# Mutating a helical minibinder against a Pseudomonas CdiI immunity protein

A loop histidine, followed by a glutamine and an aspartate, marks the site on this target, a CdiI immunity protein domain-containing protein from Pseudomonas. Nearby helices add glutamates, lysines and cysteines. An 82-residue minibinder faces this surface, mainly through its fourth helix. All structures here are modeled, so every effect on binding is a prediction and not a measurement.

Target sequence: MKKEQYANLSRLLGCYFHQDWTKEFLNSNHALEEIVKCEPVSCLRDSVKEIEHLLSQSMTETDYSELMASSLGCYFEPSGENTHYSDWLSKMAIYFKSQQ

Starting binder: GVEEAFEDLEDYLKQFPGMSDKVIEQMKEIARTAKGYDEVVARGKKVLKEAQKKVPSLTEHAIGKTIRMAYYTKQQIEKANS

Structure prediction before any mutation:
Amino acid sequence: MKKEQYANLSRLLGCYFHQDWTKEFLNSNHALEEIVKCEPVSCLRDSVKEIEHLLSQSMTETDYSELMASSLGCYFEPSGENTHYSDWLSKMAIYFKSQQ
Amino acid sequence: GVEEAFEDLEDYLKQFPGMSDKVIEQMKEIARTAKGYDEVVARGKKVLKEAQKKVPSLTEHAIGKTIRMAYYTKQQIEKANS
């Protein structure tokens, strides 16, 4: 039951990294830039807390893939940009923190 | 569930100045009936641009966020029905 624990992150990932996200954004960085432009600072702050919790769970890349795609509704696959879920999530958290 | 997805959409849209109950219901119908992303965008823009003419406080920014959220809601509905 991950929806409530990661509710803020799930909404952001589902809204921006939806099934047809590549029709809207050139790449994942473009989508992340739109998130920081459009979303309240409090949303970014809460997302960072959720990302940090997720990263603390000692998950494999397979575990991340299942959670992100199936539970959190993220259609972006980091392998398509030559990175891993763990690295990408870390980057996202760092980026969101810099916008506070 | 389906009902939760529509409640989440309504709650999200109510935060935007100029977002009427009528427009919210139109966006729910789009989420329910549109066949894909392109149809959500096309129908959503038509509804929201017409609403913007009547209520200028409804910004281009809010229109973009509304369309994005409607497509998200469509995906949640499809998951619930799968």

On the binder's helix 3, Y37 rests against target H18, D20 and K23, and D38 forms a salt bridge with that lysine. On helix 4, H61 and K65 meet target C38, R68 pairs with target E24 and E34, and Y71, Y72 and Q75 line the target stretch from R11 to D20. Mutations always refer to the binder, and the starting design is the first lead.

## Step 1: Y71K/K79Y

According to the prediction, Y71K/K79Y makes the binder worse at holding the target. Y71 lies against target H18 and hydrogen-bonds to D20, while binder K79 only grazes the target. The variant has no reliable placement, so its contacts are unknown. Losing the tyrosine is the likelier cause, though the mutations are not separated.

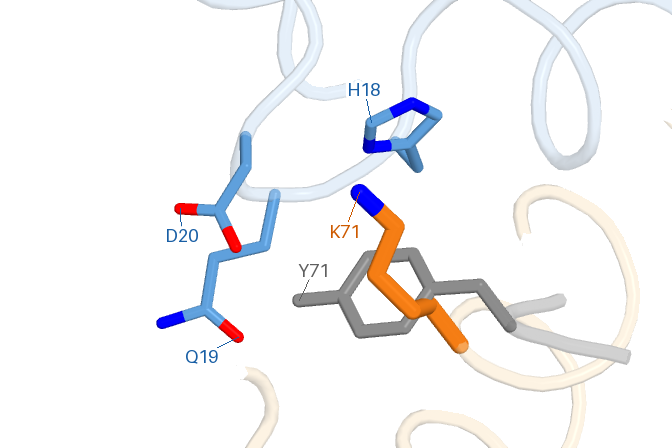
Y71K beside target H18, Q19 and D20, with the old side chain in gray, the new one in orange and target residues in blue. Here and below, any dashes link polar atoms that lie close in one sampled model; a bond that most other predictions lack is treated as absent in the text.

## Step 2: R68N/Q75A

The R68N/Q75A variant is set against the current lead, and its predicted binding is inferior. No dependable complex emerges. Asparagine lacks the charge and reach that let R68 pair with target E24 and E34, and alanine cannot make Q75's hydrogen bond to the backbone of target Q19. Either loss could matter.

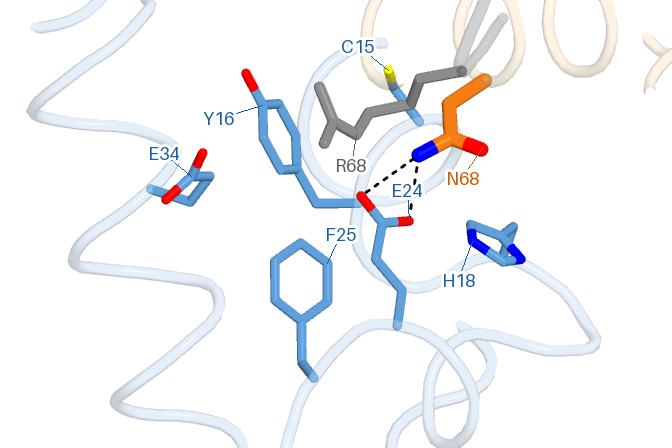
R68N with target C15, Y16, H18, E24, F25 and E34.

## Step 3: Y37F/D38E

The modeled interface after Y37F/D38E is plausibly as stable as before. F37 still covers target H18 and D20 and touches E24 in place of K23, while the longer E38 keeps the salt bridge to target K23. A ring and a negative charge both survive, which may explain the tolerance. The lead is unchanged.

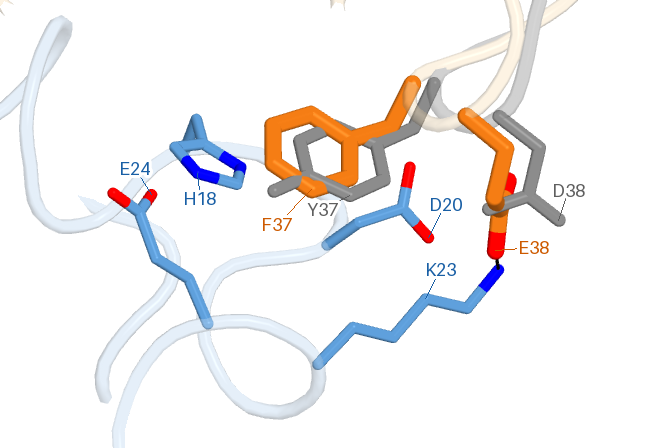
Y37F and D38E with target H18, D20, K23 and E24.

## Step 4: Y72V/Q75W

With Y72V/Q75W applied, predicted binding is roughly maintained. Y72 sits against target R11, G14 and C15, whereas valine hardly reaches the surface. W75 leans on target Q19 instead of hydrogen-bonding to it. Binder K65 trades target C38 for a salt bridge with E39, and binder D38 loses its bridge. Gains and losses may cancel, and the starting design stays the lead.

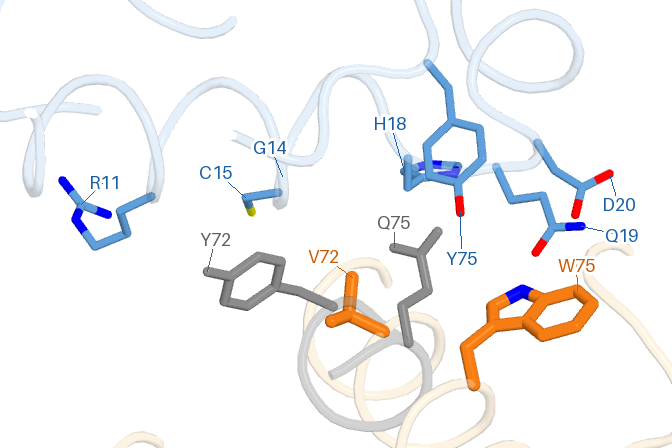
Y72V and Q75W with target R11, G14, C15, H18, Q19, D20 and Y75.

## Step 5: E4R/D38F/Q75K

E4R/D38F/Q75K on the target: a probable improvement in the model. The mutated residues do not explain it. Position 4, on helix 1, has no lasting contact before or after, F38 gives up the salt bridge to target K23, and K75 loses the hydrogen bond to target Q19.

Elsewhere, binder H61 gains a hydrogen bond to target E34, K65 gains a salt bridge to target E39, and R68 shifts its packing from target C15 toward E24. The benefit may therefore be indirect. This variant becomes the current lead.

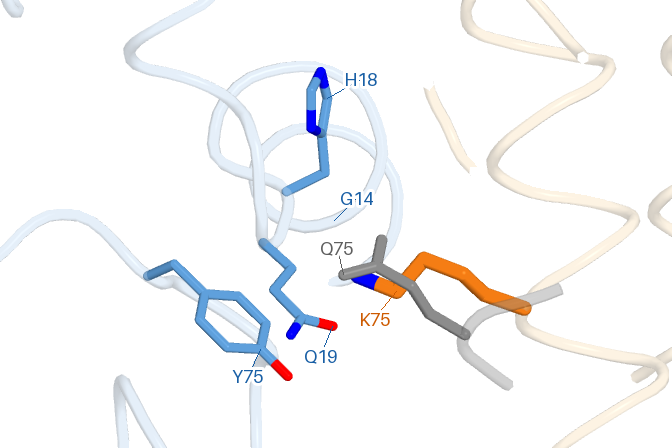
Q75K with target G14, H18, Q19 and Y75.

## Step 6: R68K

According to the prediction, R68K makes the binder far worse at holding the target. R68 lies against target Y16, E24 and F25 and bridges E24 and E34. With lysine, the model cannot settle on a binding mode. Positive charge alone appears insufficient, perhaps because spanning these carboxylates takes arginine's broad, flat guanidinium group.

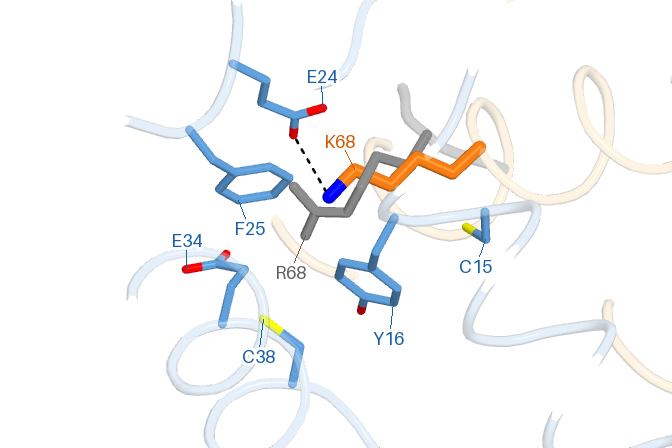
R68K with target C15, Y16, E24, F25, E34 and C38.

## Step 7: Y71Q/Y72N

Set against the current lead, Y71Q/Y72N shows far inferior predicted binding. The rings that cover target H18, G14 and C15 give way to smaller amides, and the binder's placement becomes uncertain. Since step 4 tolerates valine at 72, suspicion falls on position 71, although asparagine at 72 could also be harmful.

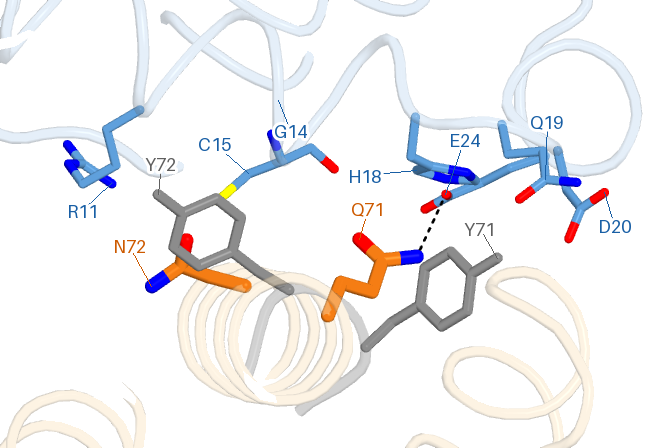
Y71Q and Y72N with target R11, G14, C15, H18, Q19, D20 and E24.

## Step 8: K75Q

The modeled interface after K75Q is plausibly much more stable. K75 only brushes target H18, Q19 and Y75, whereas glutamine restores the hydrogen bond to the Q19 backbone. Binder Y71 also settles against target D20. A neutral amide seems better matched to this loop backbone than a long, charged lysine, which suggests that step 5 gains in spite of Q75K. The current lead now carries E4R/D38F.

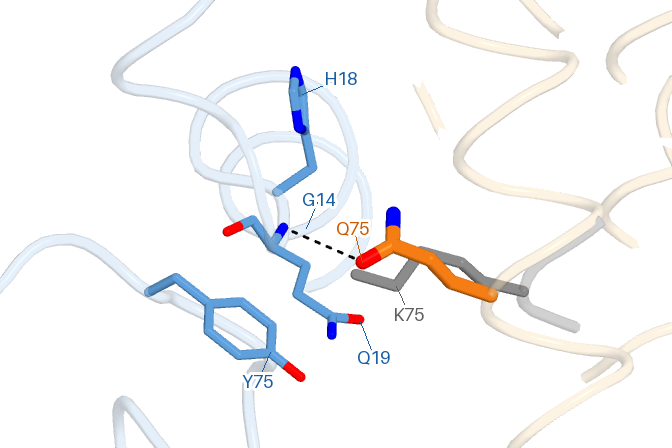
K75Q with target G14, H18, Q19 and Y75.

## Step 9: K65D

With K65D applied, predicted binding is sharply reduced. K65 lies along target C38 and E39, hydrogen-bonding to the backbone of the former and forming a salt bridge with the latter. The variant yields no trustworthy complex. Aspartate can replace neither bond and would probably repel the glutamate.

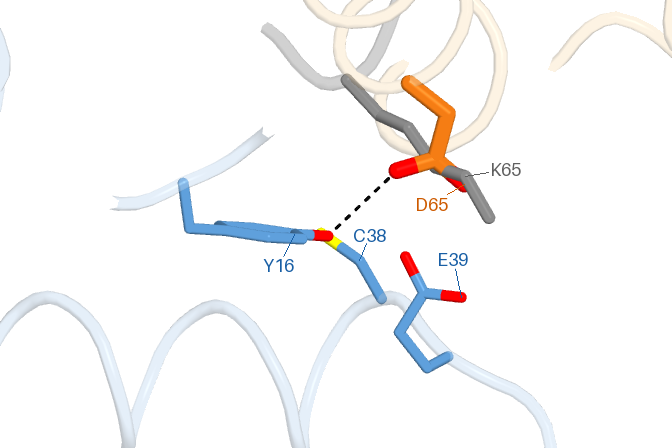
K65D with target Y16, C38 and E39.

## Step 10: R4E/K14R/H61S

R4E/K14R/H61S on the target: a probable large impairment in the model. Binder H61 hydrogen-bonds to target E34 and rests on K37 and C38, while serine loses the bond and scarcely reaches the other residues. R4E removes a like-charge approach to target R11, binder position 14 stays out of steady contact, and binder K79 ends up near target K3, another positive charge. H61S offers the most direct explanation, but it is not isolated.

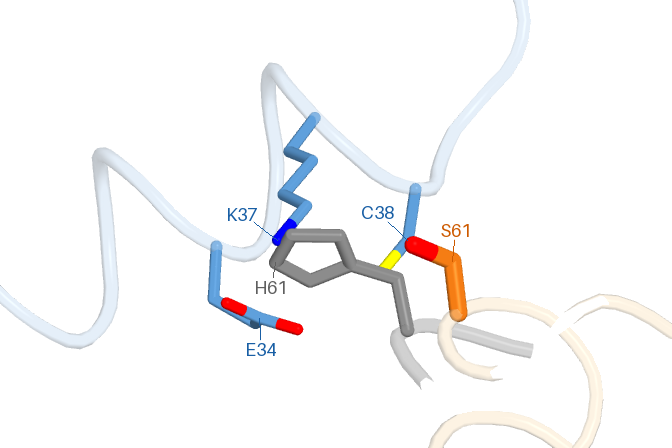
H61S with target E34, K37 and C38.

## Step 11: K65R

According to the prediction, K65R makes the binder much worse at holding the target. Arginine keeps the salt bridge to target E39 and the packing on C38, but loses the hydrogen bond to the C38 backbone. It also approaches target R11, and binder K79 again nears target K3. The lost bond and these repulsions may outweigh the conserved charge.

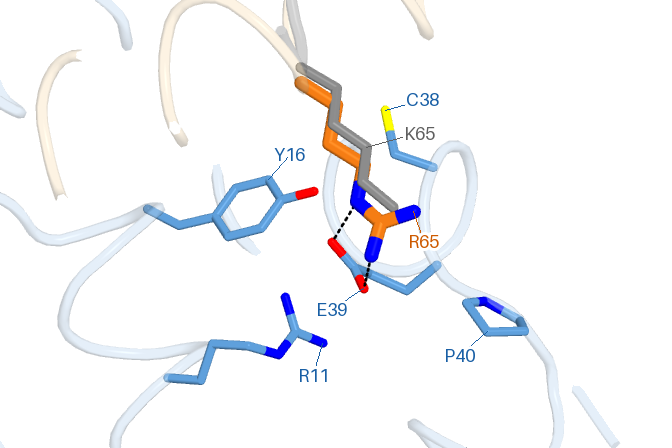
K65R with target R11, Y16, C38, E39 and P40.

## Step 12: Y37W/R68K/Y71E

The Y37W/R68K/Y71E variant is compared with the current lead, and its predicted binding is far inferior. No clear docking arrangement remains. Tryptophan might crowd target H18, and E71 would bring a negative charge toward target D20. R68K is already very damaging alone, however, so the other mutations cannot be judged.

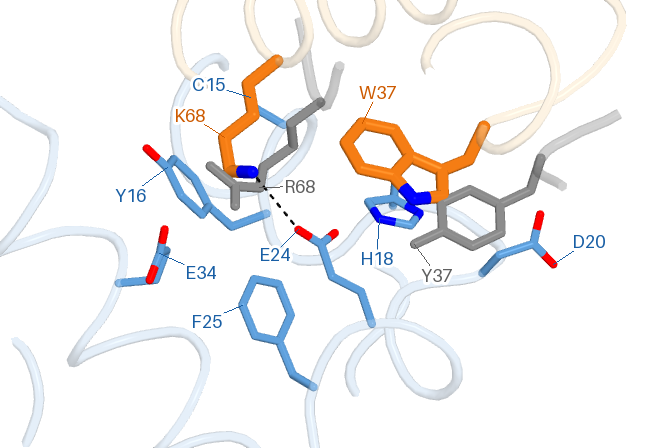
R68K and Y37W with target C15, Y16, H18, D20, E24, F25 and E34.

## Step 13: F38I/K65I

The modeled interface after F38I/K65I is plausibly far less stable. In the current lead, binder F38 rests against target K23, and K65 bonds to target C38 and E39. The variant cannot be placed with confidence. Isoleucine offers none of K65's polar bonds, which fits the other results at 65, though F38I may contribute.

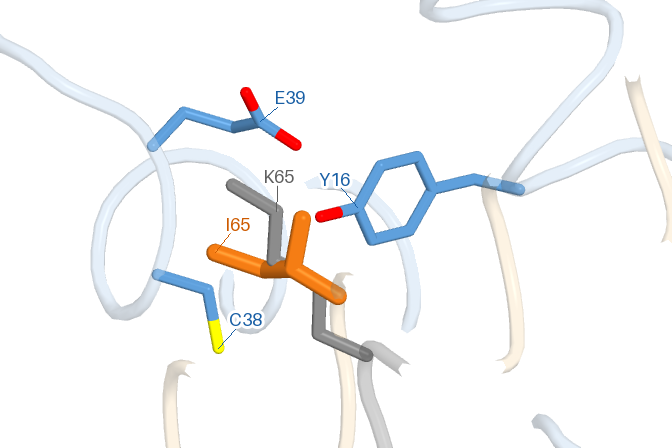
K65I with target Y16, C38 and E39.

## Step 14: R68N

With R68N applied alone, predicted binding is greatly reduced, and the bound position is again unresolved. A short, neutral amide presumably cannot both cover target Y16 and F25 and engage E24 and E34. This mutation could by itself account for the loss in step 2.

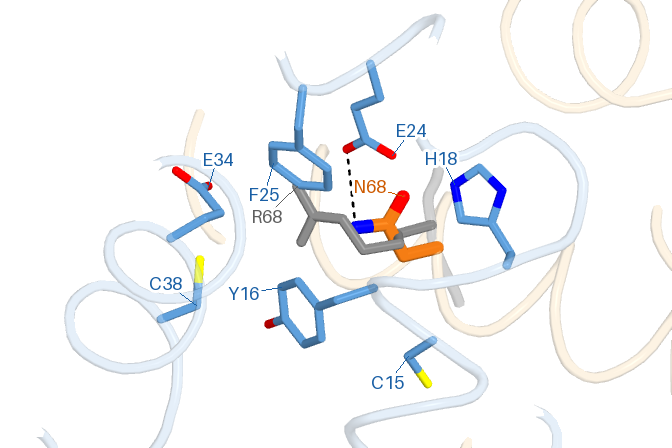
R68N with target C15, Y16, H18, E24, F25, E34 and C38.

## Step 15: Y37L/Y71F/Y72F

Y37L/Y71F/Y72F on the target: a probable severe impairment in the model, with no credible complex. Leucine removes a ring from beside target H18, F71 lacks the hydroxyl that could bond to target D20, and F72 removes a hydroxyl from the ring covering target G14 and C15. The D20 bond is a reasonable suspect, but the effects cannot be separated.

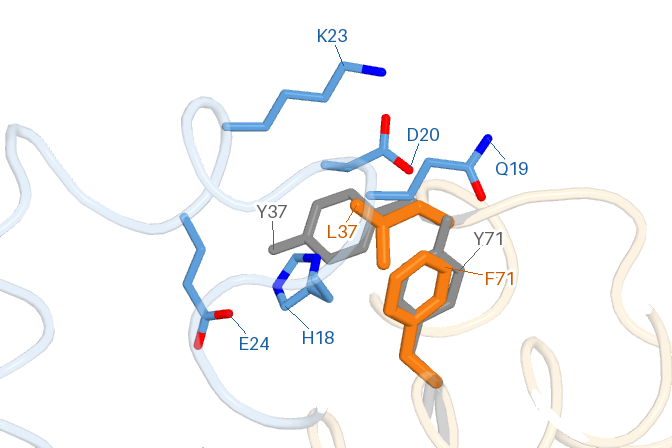
Y37L and Y71F with target H18, Q19, D20, K23 and E24, the variant being laid onto the earlier design's pose.

## Step 16: F16H/F38D

According to the prediction, F16H/F38D makes the binder better at holding the target. Binder position 16 lies in a loop and has no persistent target contact with either side chain. At binder position 38, aspartate replaces simple packing against target K23 with the original salt bridge. That pairing is the visible gain, although F16H may help indirectly. Both mutations are kept.

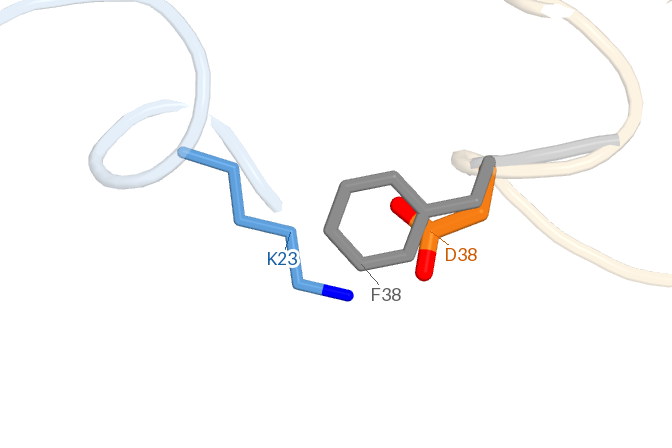
F38D with target K23.

## The resulting design

The step 16 variant is the best overall, with a confidently modeled interface and far better predicted binding than the start.

Final binder: GVERAFEDLEDYLKQHPGMSDKVIEQMKEIARTAKGYDEVVARGKKVLKEAQKKVPSLTEHAIGKTIRMAYYTKQQIEKANS

With D38 and Q75 restored, only E4R and F16H distinguish it from the start, and neither position forms a steady bond with the target. Yet binder H61 now hydrogen-bonds to target E34, K65 pairs with target E39, and R68 hydrogen-bonds to target Y16. How the mutations bring this about is unclear.

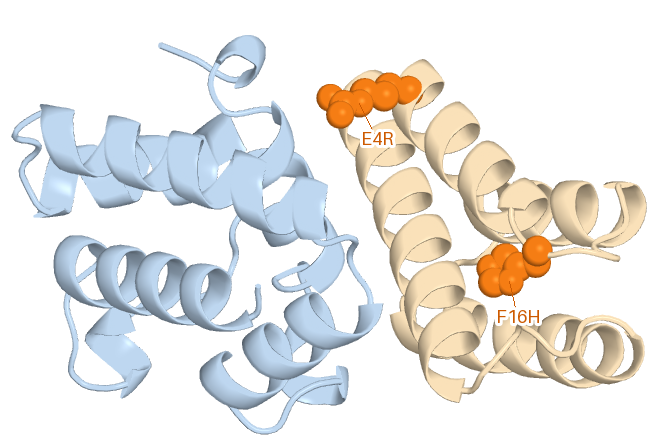
The final complex, with the target in pale blue, the binder in pale orange and side chains that differ from the start as orange spheres.

## What this target wants from a binder

The predictions favor a helix with closely matched polar side chains. Single mutations give the firmest support for arginine at 68, between target E24 and E34; lysine at 65, against target C38 and E39; and glutamine over lysine at 75, beside the target Q19 backbone.

Combined mutations suggest keeping tyrosine at 71 for target H18 and D20, histidine at 61 for target E34, an aromatic ring at 37 over target H18, and an acid at 38 facing target K23. Position 72 looks more flexible, accepting valine when paired with binder W75.

The predictions disfavor swapping lysine and arginine at 65 or 68, placing acidic or purely hydrophobic side chains at 65, and shortening the side chain at 68. At this site, reach and hydrogen-bond geometry appear to matter as much as charge.